# Designing an antibody Fv against a Bacillaceae glutaredoxin family protein

The target is a glutaredoxin family protein from Bacillaceae.

Target sequence: MKEQSIIVYSQPGCPPCSFVKELLSSQSLSFIEKDIKKDPAARKELIEKYKAMSTPVVLIGDQVLYSSDIGKLLEVIESSKKKDTY

Starting Fv, numbered sequentially along each chain: VH: EVQLVQSGAEVKKPGESLKISCKGSGYSSDFDLIGWVRQMPGKGLEWMGMIFPDDGVIRYSPSFQGQVTISADKSITTAYLQWSSLKASDTAMYYCARLHFIPSKDSKKPWGQGTLVTVSS VL: DIVMTQTPLSSPVTLGQPASISCRSSQSFDILFGFIGFSWLQQRPGQPPRLLIYKASNPASGVPDRFSGSGAGTDFTLKISRVEAEDVGVYYCMQSVFFPPTFGGGTKVEIK

Backbone model:
């Protein structure tokens, strides 16, 4: 089984962020959380590199899922599993 | 209770410099950003740029990059918009607006009262 | 940049009759959490803009219940069930999910 690198940009008081973290945990997937409230560099990265004004933003493999794309997260996870030929 | 109060109207000539201000109250630095919006006479709204006053991170809209300077003084909860050399085409109403980086609970997005800038020969 | 296309540009309405304003975004927003980052603004003559609707359908504080919003896919609608004289002004849709925030071109509501 191939493990994908997952980074979640999040912040406190963000229900979609909680949904993402719970979903990833339910799939036994590890991730790095970047809390933009505590980490100004992560906040600058979101704005400048990803042009995002909301959280969550999920980096999974070579894909970027914005808050507008969170409905696709499970589909992206399932697609990754299907690429494994076991 | 959260208010943005802008500096007064300005009448200027082309080539002059100008700095207008937007002072906030009830500030929560953890989530707030201050944006500047231009409304040309009889036209719609356009974002110019924004600043996080807490750490000074600034982002300009592409068409305003290099045209204006956005800054803030966190000690007095004030954001600024500056021109080094005004043009007649800078004649407009300028608003500041407060946004939260989390839109899910943001039922408050206060706007300043506006600063009319008139640039004429 | 995300393009927000409003129609109509002008909506002359008989007092007491309904008005309907459409906004189409060039990119979809997540519907699981109620179109976070989509809002409607009202600008009365000579006044600054004010928040009218947030998350596509939630009225802001102090907004009369004759105002309602809805969204489907990339299409969003603001409705005024019975237009009153105080509703004259320009209405803008706005997205604040991606930088830069962007506005629709505006819809002028006026009494005919």
């Amino acid at each position: 089984m191939k493990e994908q690198s997952i980074i979640v940009y999040s912040q406190p008081g963000c229900p979609p962020c909680s949904f993402v973290k719970e979903l990833l945990s339910s799939q036994s997937l590890s991730f790095i959380e970047k809390d933009i409230k505590k980490d100004p560099a992560a906040r600058k990265e979101l704005i400048e590199k990803y042009k995002a004004m909301s959280t969550p933003v999920v980096l999974i493999g070579d894909q970027v899922l914005y808050s507008s794309d969170i409905g696709k997260l499970l589909e992206v996870i399932e697609s990754s599993k299907k690429k494994d030929t076991y | 209770e959260v208010q943005l109060v802008q500096s007064g109207a300005e009448v200027k000539k082309p080539g002059e410099s100008l700095k207008i201000s937007c002072k906030g109250s009830g500030y929560s630095s953890d989530f707030d950003l201050i944006g500047w919006v231009r409304q040309m006479p009889g036209k719609g709204l356009e974002w110019m740029g924004m600043i996080f006053p807490d750490d000074g991170v600034i982002r300009y809209s592409p068409s305003f990059q290099g045209q204006v300077t956005i800054s803030a003084d966190k000690s007095i909860t004030t954001a600024y918009l500056q021109w080094s050399s005004l043009k007649a085409s800078d004649t407009a109403m300028y608003y500041c607006a407060r946004l939260h980086f989390i839109p899910s609970k943001d039922s408050k997005k206060p706007w300043g009262q506006g600063t009319l800038v008139t640039v004429s020969s | 940049d995300i393009v927000m296309t409003q129609t109509p540009l002008s909506s002359p309405v008989t007092l007491g009759q309904p008005a309907s304003i459409s906004c189409r975004s060039s990119q979809s927003f997540d519907i699981l959490f109620g179109f976070i980052g989509f809002s409607w603004l009202q600008q009365r003559p000579g006044q600054p803009p004010r928040l009218l609707i947030y998350k596509a359908s939630n009225p802001a504080s102090g907004v009369p219940d004759r105002f309602s919003g809805s969204g489907a896919g990339t299409d969003f609608t603001l409705k005024i069930s019975r237009v009153e004289a105080e509703d004259v002004g320009v209405y803008y849709c706005m997205q604040s999910v991606f930088f830069p925030p962007t506005f629709g071109g505006g819809t002028k509501v006026e009494i005919k």

All structures and binding effects described here are computed predictions, not measurements.

## Trial 1

Heavy-chain Phe52→Lys/Asp55→Glu/Pro103→Asn with light-chain Ser96→Tyr is predicted to diminish binding sharply. In the starting design, heavy-chain Phe52 rests against target Arg43 and Ile47, while heavy-chain Asp55 forms a salt bridge with that arginine. A lysine here could repel Arg43, but the variant cannot be placed reliably, so the cause is uncertain. The starting design remains the current lead.

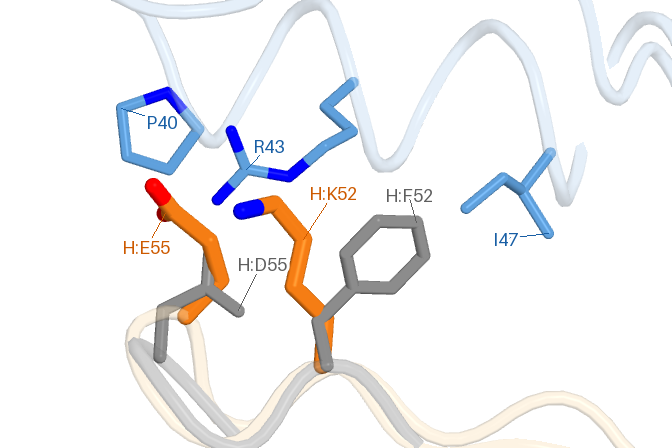
Heavy-chain Asp55→Glu/Phe52→Lys is overlaid on the earlier pose near target Arg43 and Ile47, with old side chains gray, new ones orange and target residues blue. These views use one predicted model apiece and draw its polar contacts as dashes; the text follows the consensus of the predictions, so the two can differ.

## Trial 2

With heavy-chain Met50→Val/Phe101→Arg, the modelled interface deteriorates, and both swaps are dropped. Met50 touches target Met53, and Phe101 nestles among target Ile36, Leu46, Ile47, Met53 and Ser54. No dependable pose emerges for the variant, but burying a charged arginine in this largely hydrophobic patch is probably costly.

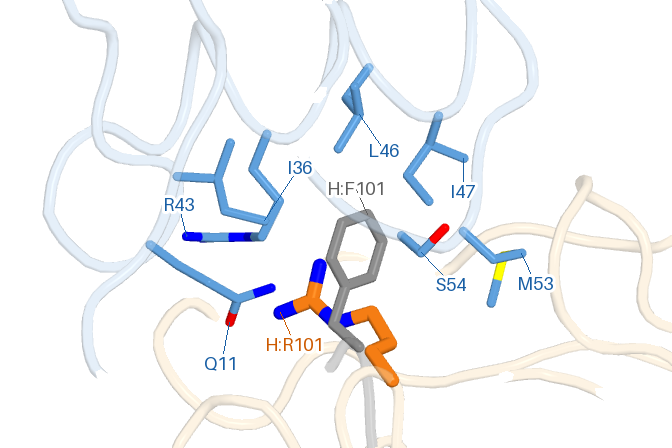
Heavy-chain Phe101→Arg is shown among target Ile36, Leu46, Ile47 and Met53.

## Trial 3

Heavy-chain Asp30→Thr/Phe101→Leu plus light-chain Ser96→Leu is predicted to be damaging, so the current lead stays. Threonine lacks the charge for heavy-chain Asp30's salt bridge to target Lys37, and leucine may fill the hydrophobic patch less fully than phenylalanine. Either could matter, since the variant's placement is unresolved.

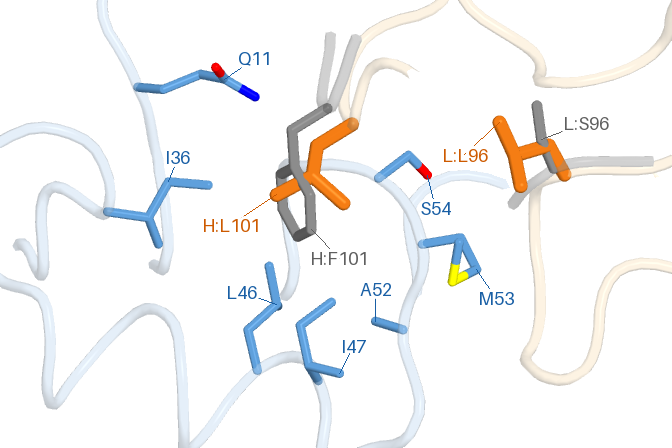
Heavy-chain Phe101→Leu and light-chain Ser96→Leu appear with target Ile36, Ile47 and Met53.

## Trial 4

After heavy-chain Asp55→Tyr/Val57→Glu and light-chain Val97→Lys/Pro101→Phe, the modelled interface deteriorates severely, and nothing is kept. Originally, the heavy-chain pair meets target Arg43 and Lys44, and the light-chain pair meets target Met53. Losing the Arg43 salt bridge or crowding Met53 might be responsible, but there is no trustworthy pose to check.

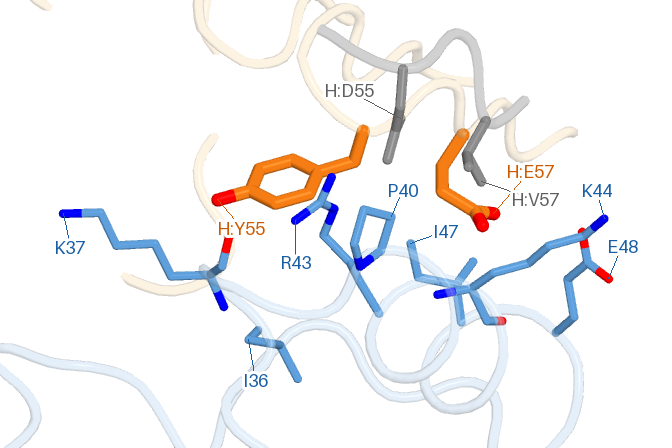
Heavy-chain Asp55→Tyr/Val57→Glu is superimposed on the earlier pose beside target Arg43, Lys44 and Glu48.

## Trial 5

Heavy-chain Arg59→Lys with light-chain Phe33→Asn/Pro101→Ala is predicted to be tolerated, without displacing the current lead. Arg59 hydrogen-bonds to the backbone of target Ile47 and Glu48, whereas lysine simply leans on Ile47. Asn33 gives up the ring's contacts with target Pro16 and Phe19, and Ala101 still meets target Met53. The contacts do not explain why these losses cost so little.

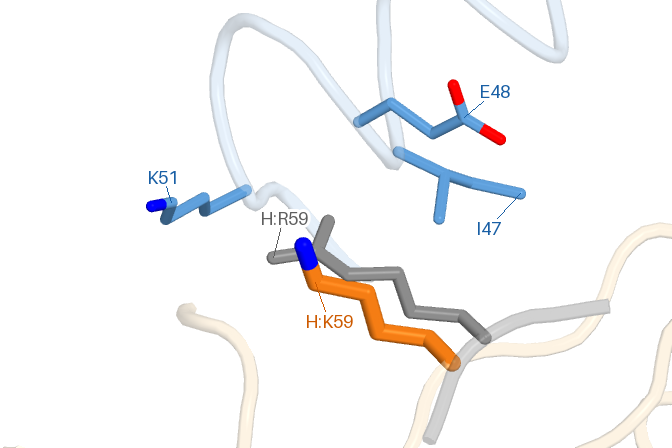
Heavy-chain Arg59→Lys is drawn with target Ile47, Glu48 and Lys51.

## Trial 6

Light-chain Asp30→Arg/Phe33→Lys is predicted to diminish binding and is discarded. Asp30 shares a backbone hydrogen bond with target Ser68 and also bonds to the backbone of target Ile70 and Gly71, where a helix begins. Such sites generally welcome negative charge, so arginine may be a mismatch. Lys33 also puts charge where a ring met nonpolar residues. Neither new side chain can be located with confidence.

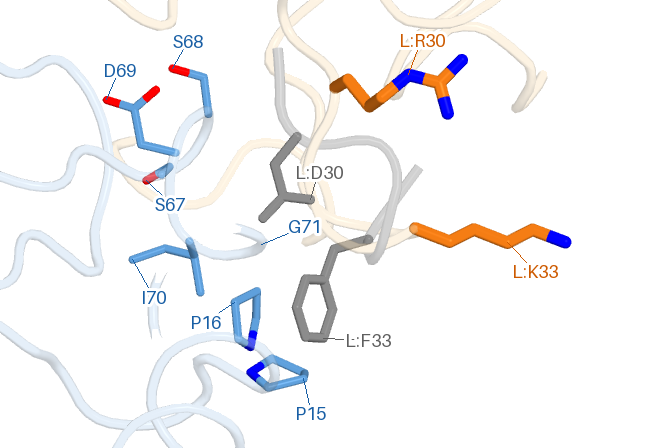
Light-chain Asp30→Arg/Phe33→Lys appears with target Pro16, Ser68, Ile70 and Gly71.

## Trial 7

Heavy-chain Val57→Ile with light-chain Ile31→Ser is predicted to boost binding, and this variant becomes the current lead. Val57 contacts only target Lys44, while the longer isoleucine also reaches target Ile47 and Glu48. Ser31 grazes target Ser67, where Ile31 made no lasting contact. Fuller packing against the helix may help, as may removing an unused hydrophobic side chain.

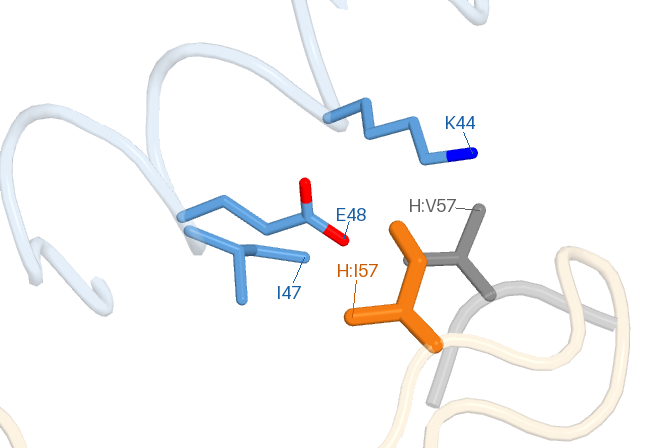
Heavy-chain Val57→Ile is shown beside target Lys44, Ile47 and Glu48.

## Trial 8

With heavy-chain Phe52→Met/Pro103→Ser and light-chain Val97→Leu, the modelled interface improves, and all three swaps carry forward. Met52 retains contact with target Arg43 but not Ile47. Ser103 lies against target Cys14, as proline did in the preceding lead, and Leu97 preserves the backbone hydrogen bond to target Met53. Heavy-chain Phe101 no longer rests on target Ser54. These contacts leave the gain unexplained.

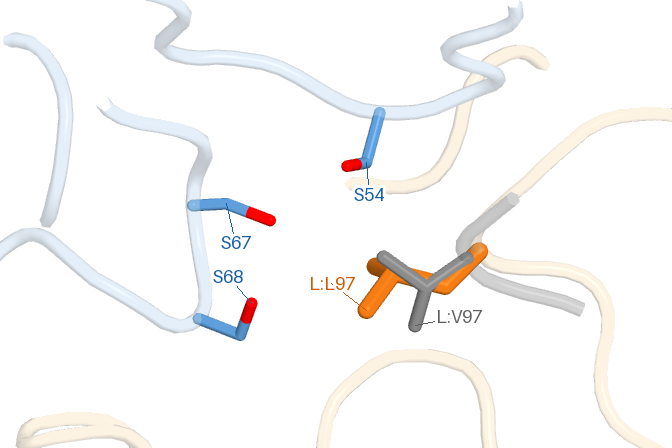
Light-chain Val97→Leu is drawn with target Ser54, Ser67 and Ser68.

## Trial 9

Heavy-chain Asp54→Glu/Leu99→Lys/His100→Gly/Ile102→Asp is predicted to be advantageous, and the whole set enters the current lead. Leu99 only brushed target Met53, but lysine lies against it and hydrogen-bonds to its backbone. Asp102 surrenders isoleucine's backbone bonds to target Met53 and Thr55, while Glu54 and Gly100 make only glancing contacts.

Nearby, heavy-chain Phe101 gains backbone hydrogen bonds to target Ser54 and Thr55, and heavy-chain Ser103 gains one to Ser54. Glycine's flexibility may let this loop, CDR-H3, settle differently, although no single swap can take the credit.

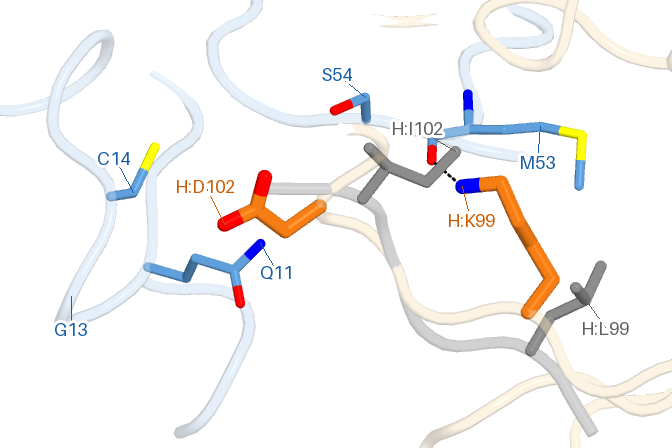
Heavy-chain Ile102→Asp/Leu99→Lys appears with target Gln11, Cys14, Met53 and Ser54.

## Trial 10

Light-chain Ser28→Phe/Ser96→Ile leaves predicted binding about the same, and the current lead stands. Before and after, position 28 skims target Ser68 and position 96 skims target Met53. Extra hydrophobic bulk seems to offer little when it creates no closer packing.

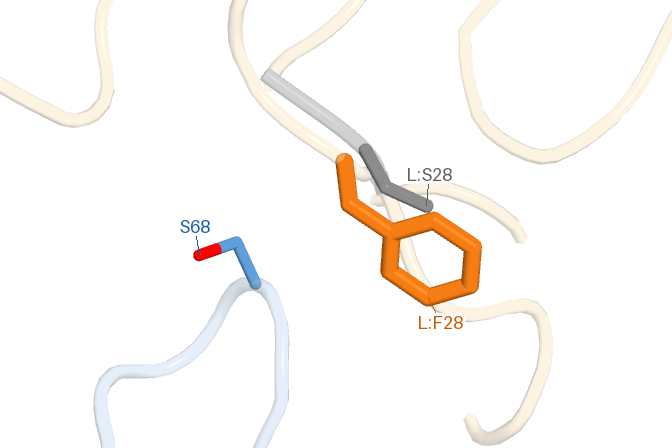
Light-chain Ser28→Phe is shown near target Ser68.

## Trial 11

Heavy-chain Phe31→Asp/Lys109→Asp with light-chain Asp30→Ser is predicted to be damaging and is not adopted. Phe31 lies across target Ile36, Lys37 and Arg43, whereas aspartate makes only faint contacts. Light-chain Ser30 holds on to target Ser68 but loses the bonds to Ile70 and Gly71. Heavy-chain position 109 has no stable contact either way. CDR-H3 hydrogen bonds to target Ser54 and Gly13 also vanish, so the cost may be spread across several sites.

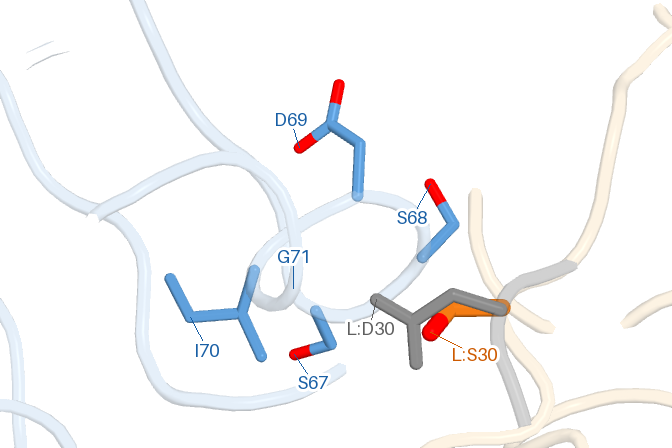
Light-chain Asp30→Ser is drawn beside target Ser68, Asp69, Ile70 and Gly71.

## Trial 12

Heavy-chain Met52→Phe with light-chain Phe33→Leu/Phe98→Val is predicted to be neutral, leaving the current lead in place. Phe52 regains target Ile47. Leu33 keeps target Pro16 and Phe19 while exchanging Pro15 for Pro56, Ser67 and Ile70. Val98 keeps target Tyr66 and adds Lys51. With mixed gains and losses elsewhere, these positions appear to accept more than one hydrophobic shape.

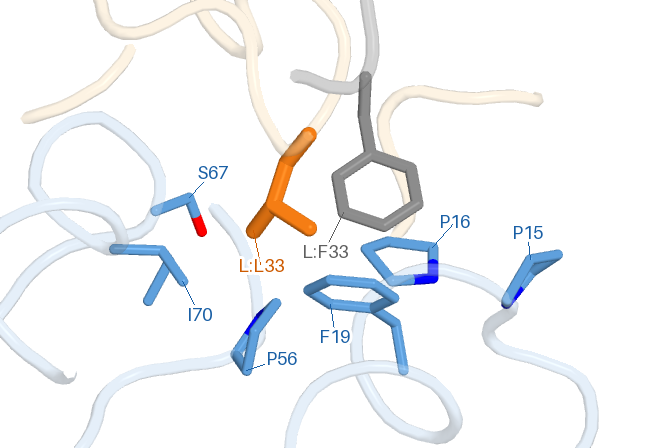
Light-chain Phe33→Leu appears among target Pro15, Pro16, Phe19 and Ile70.

## Trial 13

With light-chain Leu32→Phe/Ser96→Ala, the modelled interface holds roughly steady, and neither swap is retained. Leu32 contacts target Phe19, and the larger ring extends to target Ile70 and Gly71 as well. Ala96, like serine, scarcely reaches target Met53. Other contacts form, while heavy-chain Met50 loses target Ile47. Broader contact need not mean stronger predicted binding.

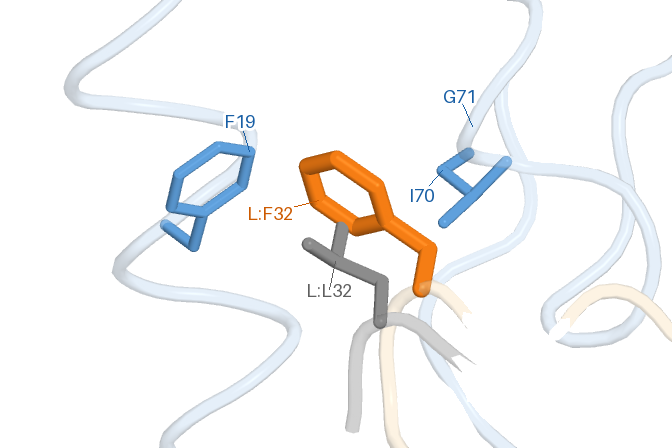
Light-chain Leu32→Phe is shown with target Phe19, Ile70 and Gly71.

## Trial 14

Light-chain Asp30→Val/Pro101→Trp is predicted to diminish binding, so the current lead is unchanged. Valine loses the hydrogen bonds to target Ser68, Ile70 and Gly71, while tryptophan maintains proline's contact with target Met53. Arginine, serine and valine at light-chain position 30 have each accompanied a decline. This suggests that aspartate matters, though it has never been swapped alone.

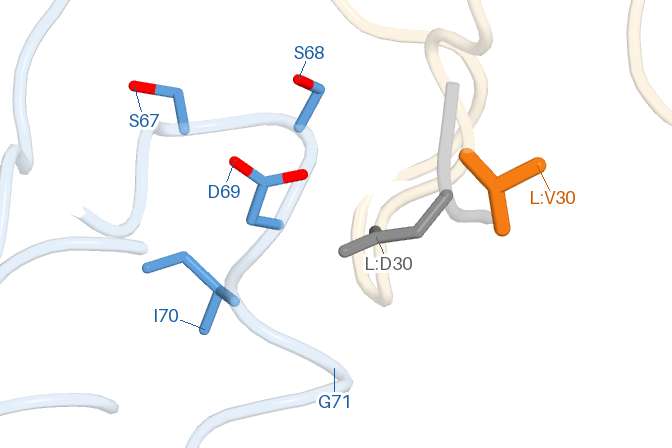
Light-chain Asp30→Val is drawn with target Ser68, Asp69, Ile70 and Gly71.

## Trial 15

Under light-chain Gln27→Gly/Phe33→Arg, the modelled interface deteriorates greatly, and the pair is dropped. Gln27 had only a marginal contact with target Ser68, but Phe33 covered target Pro15, Pro16 and Phe19. Neither replacement engages steadily, and light-chain Asp30 loses its bond to target Ile70. Variants with asparagine or leucine at position 33 were tolerated, unlike those with lysine or arginine, so positive charge is a likelier problem than loss of the ring.

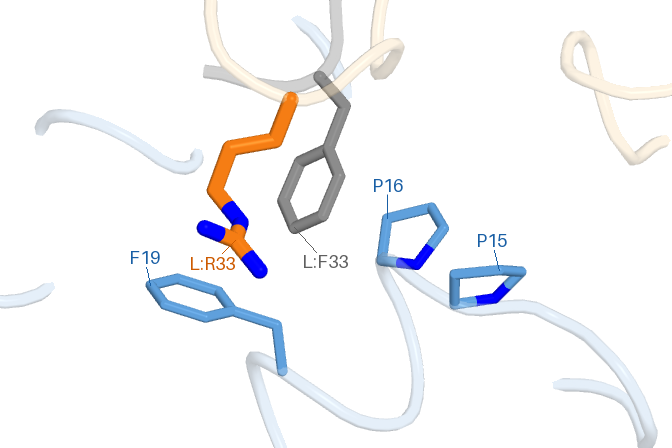
Light-chain Phe33→Arg appears beside target Pro15, Pro16 and Phe19.

## Trial 16

Heavy-chain Phe31→Gln/Met52→Glu/Ile57→Arg with light-chain Phe29→His is predicted to be highly damaging and is set aside. In the current lead, these heavy-chain residues cover target Ile36, Lys37, Arg43 and Lys44, while Phe29 just grazes target Ser68. Lysine and arginine have long hydrocarbon stems, so polar replacements opposite them may sacrifice useful packing. Without a reliable pose, this remains conjecture.

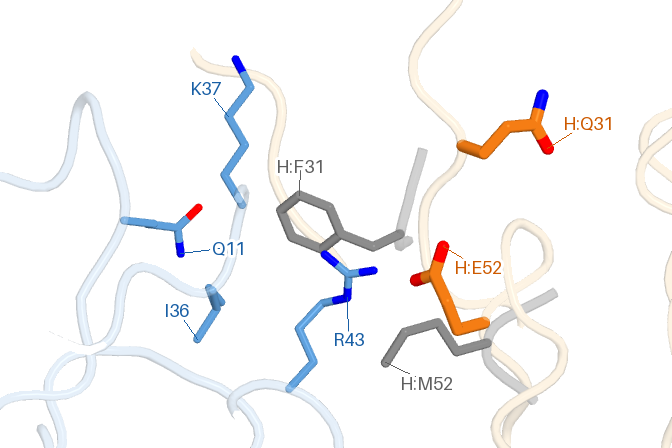
Heavy-chain Phe31→Gln/Met52→Glu is laid over the earlier pose near target Ile36, Lys37 and Arg43.

## What the target wants from a binder

The best design is the trial 9 variant, which includes the swaps from trials 7 and 8. Its predicted binding is far better than the starting design's, and its interface is modelled with moderate confidence.

Final Fv: VH: EVQLVQSGAEVKKPGESLKISCKGSGYSSDFDLIGWVRQMPGKGLEWMGMIMPEDGIIRYSPSFQGQVTISADKSITTAYLQWSSLKASDTAMYYCARKGFDSSKDSKKPWGQGTLVTVSS VL: DIVMTQTPLSSPVTLGQPASISCRSSQSFDSLFGFIGFSWLQQRPGQPPRLLIYKASNPASGVPDRFSGSGAGTDFTLKISRVEAEDVGVYYCMQSLFFPPTFGGGTKVEIK

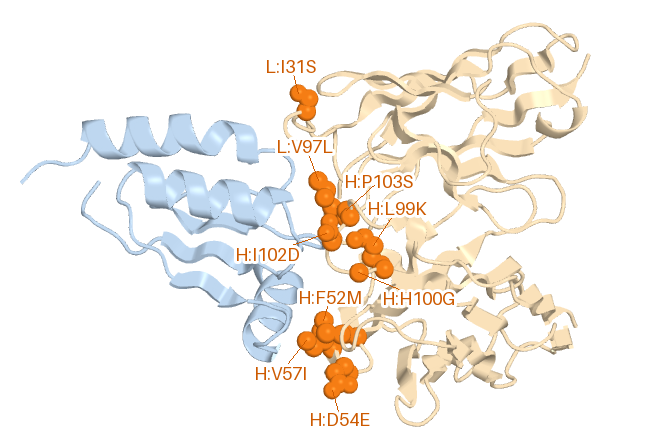
The final complex shows the target in pale blue and the binder in pale orange, with side chains that differ from the start as orange spheres.

On the heavy chain, the predictions favor an aromatic Phe101 against target Ile36, Leu46, Ile47 and Met53, within a loop whose Lys99, Phe101 and Ser103 hydrogen-bond along the target's Met53–Thr55 stretch. They also favor hydrophobic side chains at heavy-chain positions 31, 52 and 57, with Asp55 pairing with target Arg43.

On the light chain, they favor Asp30 at the helix beginning near target Ile70, and an uncharged residue at position 33, facing target Pro16 and Phe19. Light-chain Leu97 and Phe99 supply backbone bonds to target Met53 and Lys51, while light-chain positions 32 and 98 accept differing hydrophobic shapes.

Because the swaps came in groups, these preferences are inferences. The models argue against positive charge at light-chain positions 30 and 33, against charge in place of the hydrophobic heavy-chain residues at 31, 52, 57 and 101, and against giving up light-chain Asp30 or heavy-chain Asp55.